# Side chains at the interface of a minibinder and a PIN domain

The target was a bacterial PIN domain-containing protein.

Target sequence: MKQKIYIETSVISYLVANTSKDLVIAAHQASTVDMWNQIDEFDVFISDMVIQESSRGDKKQSCDRLNKLKNIPALKIDDEAKKLAKALLDGKAIPEKCPEDALHISVAAINGIDVIITWNFKHINNPFTRKMIRTIIESKGIVCPEICSPEELIGENL

Starting binder sequence: SEPLSPEEKAELREIAAEMAEERAAAARRGITLPSPLESEAELERALNSSEAFAKAMLEFISSDAARTWSGPRGQEIFRRILALTVAVMQADQQ

Folding the sequences together gives this model.
Amino acid sequence: MKQKIYIETSVISYLVANTSKDLVIAAHQASTVDMWNQIDEFDVFISDMVIQESSRGDKKQSCDRLNKLKNIPALKIDDEAKKLAKALLDGKAIPEKCPEDALHISVAAINGIDVIITWNFKHINNPFTRKMIRTIIESKGIVCPEICSPEELIGENL
Amino acid sequence: SEPLSPEEKAELREIAAEMAEERAAAARRGITLPSPLESEAELERALNSSEAFAKAMLEFISSDAARTWSGPRGQEIFRRILALTVAVMQADQQ
């Protein structure tokens, strides 16, 4: 059975962005393309939040992002997802000023996603935040998704 | 800017008709569903200008209002809006 992955907005942004002159960012962009070329190995999901965030900003980049997303199943942000997102904010796992980051995690968890894929190191994919997220989600009796970068997801194939 | 193509116009007219039906059904339940195509003037503007169409659709897609379109029918309408918006914007970028 294929693993279920949730693609967070930053991944789509890296996928379509012009190649960066910053070598670290360019390497991350390349690994995002590599992951995307292997995407059929997974059951892929986004949410309405990913679509909403991807529609903002520069018109050309927004169009490119939305084009990548238009045929991907979008998970619904329902009252259960909002309640769990609030728990993440109240528990200080996610900053109160970034409720969208909490919604990505909660909608994935409620819907049984195996792995959340994100480049958001600052608010999501770092050791202390992952520990707090897991503690809060598991305290609610929900299986916590793994959280990793595109590079980590395809690390076995490098 | 250019009008939508005949195929794009047909799709937008169908979307607008289905949005009107859903808005009417929701209104009977006391629920207001926001739409970027509420009036004949808004629809005509969107049909005859790809720039006006894209502006209106991107504003809708990026808003919290779009998430109120939540039933199976509303989600299908949203997907059609998304697909049409991408198609029109891609054509404009050439």

All structures and binding outcomes here were computed, not measured.

## Where helices 3 and 4 meet the target

The first mutation, L58S, replaced a leucine in binder helix 3 that grazed the target's Ser55 and Leu66. Predicted engagement fell far below that of the starting design, which remained the running best. The mutant could not be placed reliably on the target, so its contacts offered no explanation, though a small polar residue may have left a hydrophobic space unfilled.

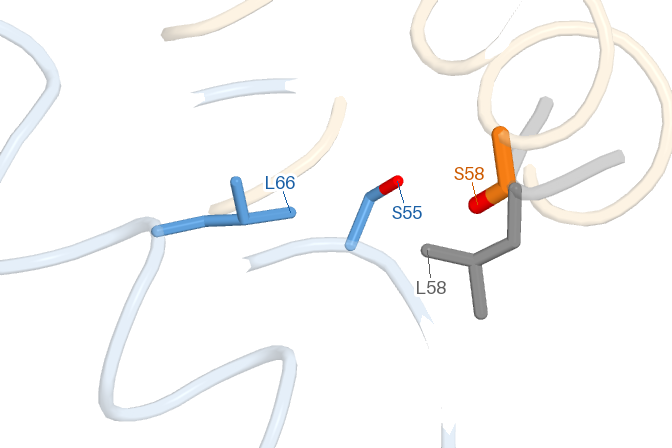
L58S beside target Ser55 and Leu66, with the old side chain in gray, the new one in orange and target residues in blue. Only one of the repeated predictions is pictured each time, with dashes for its possible hydrogen bonds; a bond that most other predictions lack is treated as absent in the text.

In helix 4, F78V shrank a phenylalanine that rested against target Ile51. Judged against the running best, the modelled hold was far looser. Val78 made no lasting contact, and the binder's Ile61, Ser62 and Asp64 lost interactions too, suggesting that the large ring helped seat the wider interface.

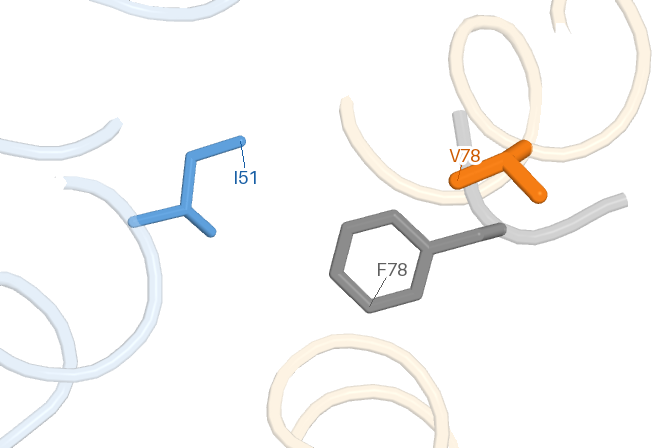
F78V beside target Ile51.

Further along helix 4, Q90F put an aromatic ring in place of a glutamine that lightly touched target Cys63 and Asn67. The mutant showed greatly reduced predicted binding. No dependable bound arrangement emerged; perhaps this edge of the site could not accommodate a rigid ring.

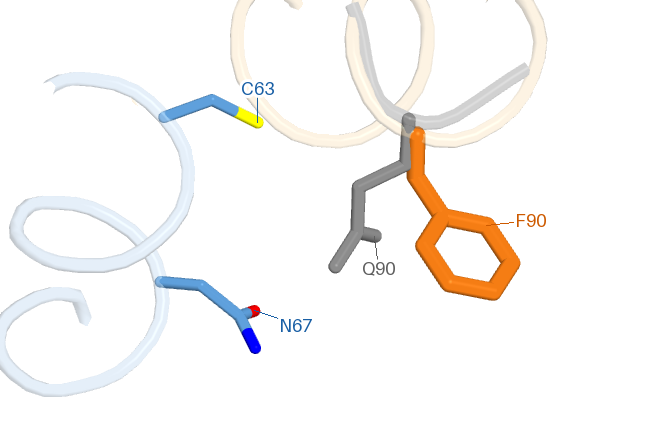
Q90F, laid onto the earlier design's pose, with target Cys63 and Asn67.

## The connecting loop and its flanking helices

D64Y replaced a binder loop aspartate that hydrogen-bonded to target Gln52. Introducing it kept predicted affinity about the same, and it was not carried forward. Tyr64 only brushed Gln52, so the original hydrogen bond probably contributed little.

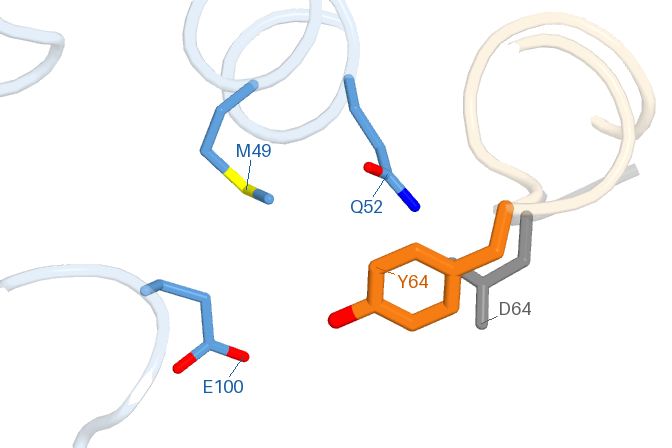
D64Y with target Met49, Gln52 and Glu100.

Q90H returned to the binder glutamine beside target Cys63 and Asn67. Under this mutation, the modelled interaction was strongly disfavoured. His90 grazed Cys63, and binder Arg67 gained a hydrogen bond to target Gln52, but contacts with target Ser55 and Arg56 were lost. With both rings faring badly, the position seemed to prefer a flexible side chain.

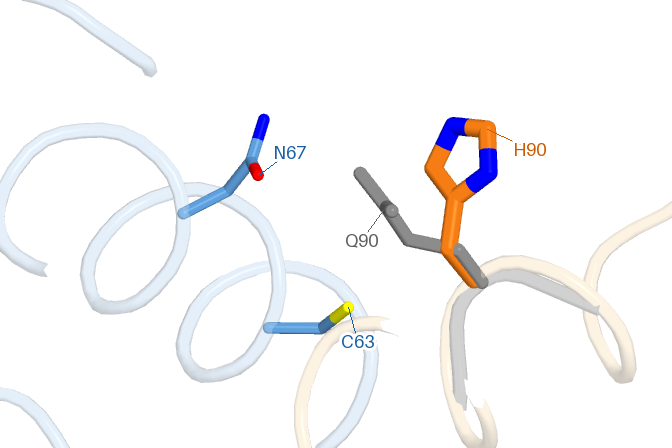
Q90H with target Cys63 and Asn67.

L58Q gave a polar amide to the helix 3 position near target Ser55 and Leu66. Once it was made, the predicted interaction was severely undermined. Gln58 only skimmed target Ser55 and Ser62. Glutamine is close to leucine in size, so this result and L58S together pointed to a need for hydrophobic character.

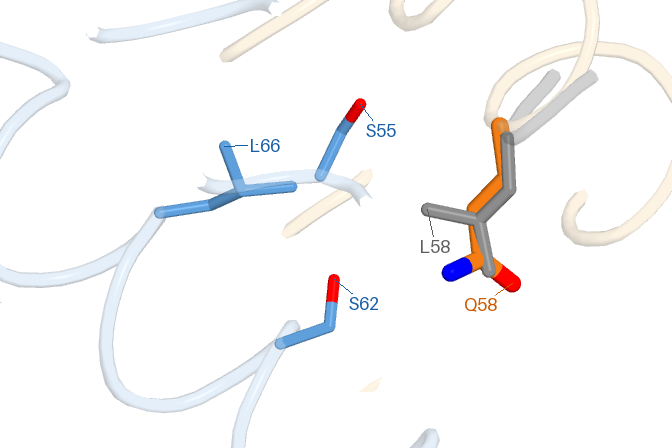
L58Q with target Ser55, Ser62 and Leu66.

K55D reversed the charge of a helix 3 lysine that had no stable contact with the target. Computed engagement improved, and the mutant became the running best. Asp55 formed a salt bridge with target Lys59, probably turning a mild repulsion between lysines into an attraction.

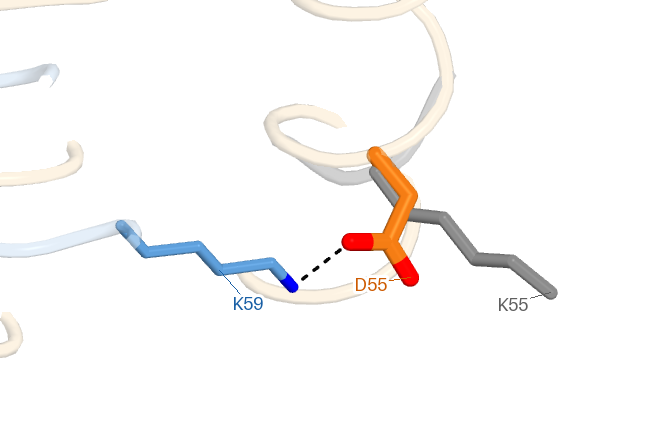
K55D beside target Lys59.

On that background, D64G removed the side chain of the loop aspartate, which now only grazed target Gln52. The predicted hold was firmer, and D64G joined K55D in the running best. Gly64 still had little contact with Gln52, but binder Ile61 now also leaned on target Ile51. Glycine's backbone freedom may have let the neighbouring helix settle more snugly.

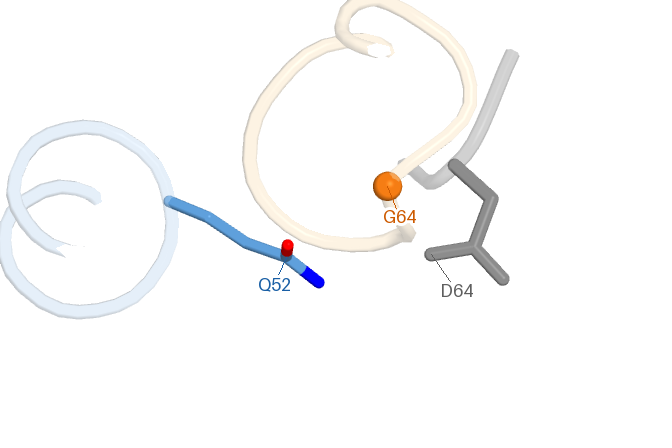
D64G beside target Gln52.

A66F enlarged a loop alanine that made no persistent target contact. The mutant showed improved predicted binding and became the running best, retaining both earlier mutations. Phe66 lay against target Asp48, Ile51 and Gln52, while binder Leu58 gained closer contact with target Ser55. The ring likely covered surface that alanine could not reach, including hydrophobic Ile51.

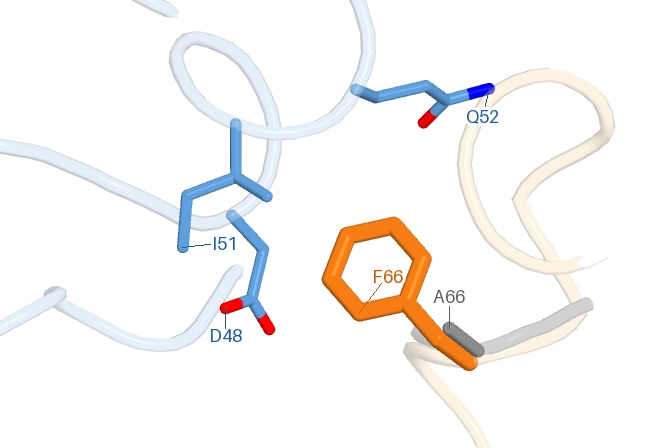
A66F with target Asp48, Ile51 and Gln52.

## Along helix 3

L58Y replaced the leucine that now sat against target Ser55 and Lys59. Introducing it lowered predicted affinity, so leucine stayed. Tyr58 kept those contacts, reached target Ser62 and Leu66, and hydrogen-bonded to the backbone of target Cys63. However, the binder's Ser62, Met89 and Gln93 all lost contacts, suggesting that the larger ring made room at their expense.

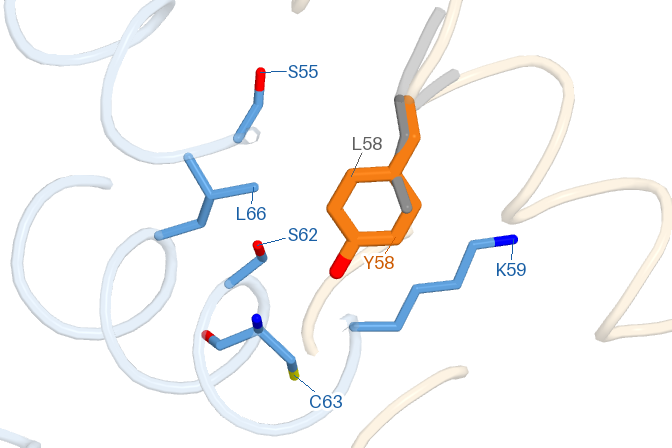
L58Y with target Ser55, Lys59, Ser62, Cys63 and Leu66.

I61L moved the branch point of a side chain touching target Ile51 and Ser55. The modelled interaction was essentially unaffected, and isoleucine was retained. Leu61 traded target Ile51 for Leu66. Elsewhere, binder Arg67 gained a backbone hydrogen bond with target Lys76, and binder Leu58 lost its packing against Ser55. These changes apparently balanced out.

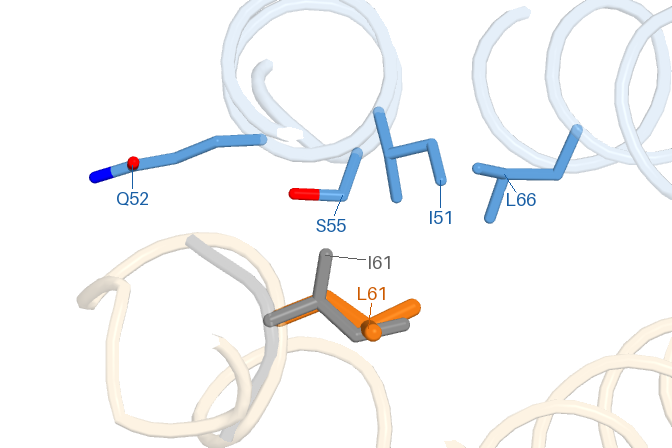
I61L with target Ile51, Gln52, Ser55 and Leu66.

M57I changed a methionine with no steady partner on the target. The predicted interaction was preserved, and the running best stood. Ile57 found no partner either, which probably explained the indifference.

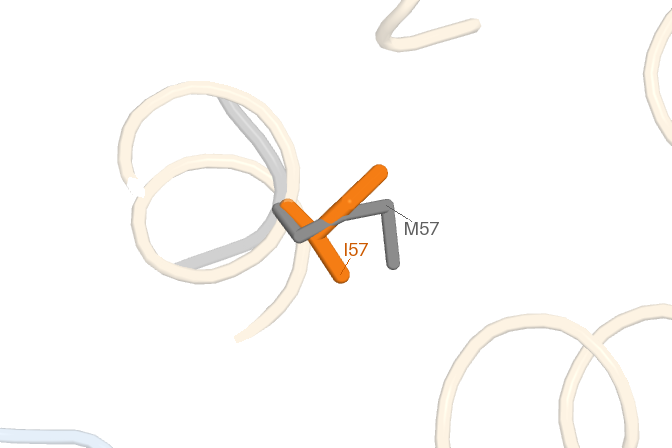
M57I, with no target residue close enough to be drawn.

## The face of helix 4 and the loop

L82H put a polar ring where a helix 4 leucine lay against target Leu66 and Lys70. Computed engagement was comparable to the running best, which was kept. His82 held both contacts, added target Leu69 and hydrogen-bonded to the Leu66 backbone, while binder Leu58 lost its packing on target Ser55. The new bond may have offset the cost of partly burying a polar group.

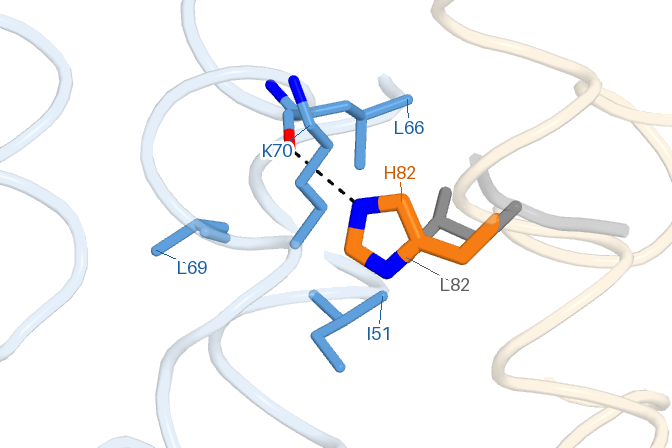
L82H with target Ile51, Leu66, Leu69 and Lys70.

One helical turn along, V86Q replaced a valine nestled against target Leu66 and Asn67. The predicted hold was far looser than that of the running best. No trustworthy pose was available to show why, but a longer, polar side chain may have fitted poorly against hydrophobic Leu66.

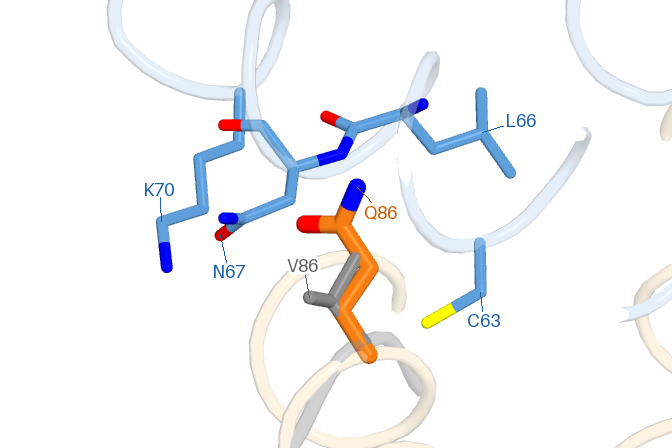
V86Q, laid onto the earlier design's pose, with target Cys63, Leu66, Asn67 and Lys70.

In the loop, G64Q restored a side chain where glycine had just brushed target Gln52. The mutant showed reduced predicted binding and was set aside. Gln64 packed against Gln52 and hydrogen-bonded to it, but binder Arg67 lost its own bond to that residue and came near the like charge of target Lys82. Binder Ser62 also lost backbone hydrogen bonds with target Ser55 and Arg56. Loop shape seemed to matter more than a direct contact here.

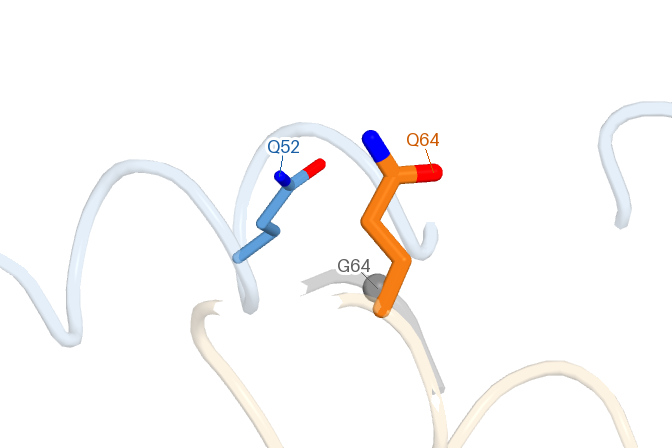
G64Q beside target Gln52.

M89I placed a branched side chain where a helix 4 methionine met target Lys59 and Cys63. Introducing it left predicted affinity about level, and it was not adopted. Ile89 kept both contacts, and binder Val86 reached Cys63, while binder Leu58 and Gln93 lost some packing. Either hydrophobic residue appeared adequate.

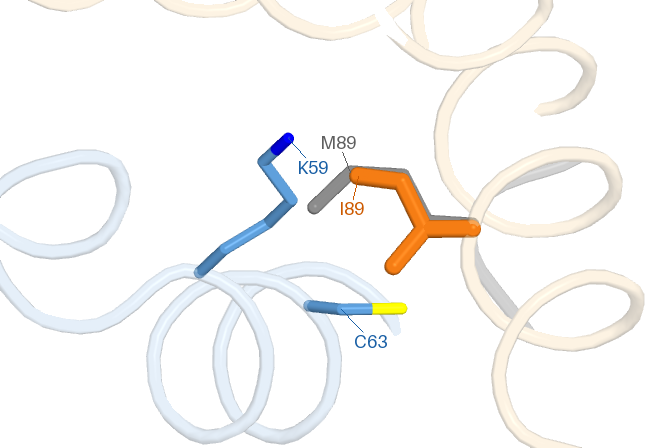
M89I with target Lys59 and Cys63.

## The interface as a whole

The best design carried K55D, D64G and A66F. It was predicted to bind far better than the start, with a confidently modelled interface.

Final binder sequence: SEPLSPEEKAELREIAAEMAEERAAAARRGITLPSPLESEAELERALNSSEAFADAMLEFISSGAFRTWSGPRGQEIFRRILALTVAVMQADQQ

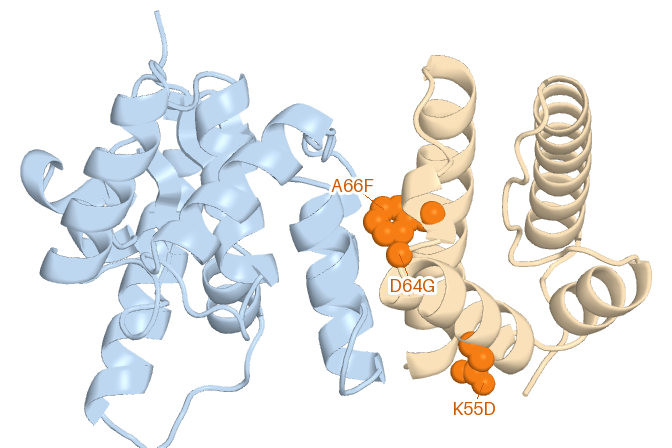
The final complex, with the target in pale blue, the binder in pale orange and side chains that differ from the start as orange spheres.

For this target, the predictions favoured hydrophobic cover over Ile51 and Leu66. The binder's Ile61, Phe66 and Phe78 surrounded the former, and its Leu82 and Val86 covered the latter. They also favoured an acidic residue at binder position 55, facing target Lys59, and glycine at binder position 64, close to the backbone hydrogen bonds between binder Ser62 and target Gln52, Ser55 and Arg56.

Binder position 58 did best with leucine, while leucine at 61, histidine at 82 and isoleucine at 89 were tolerated alternatives. The predictions argued against polar or oversized residues at 58, a small side chain at 78, a long polar one at 86 and rings at 90. They also warned against gaining a local contact at the cost of those already holding the interface together.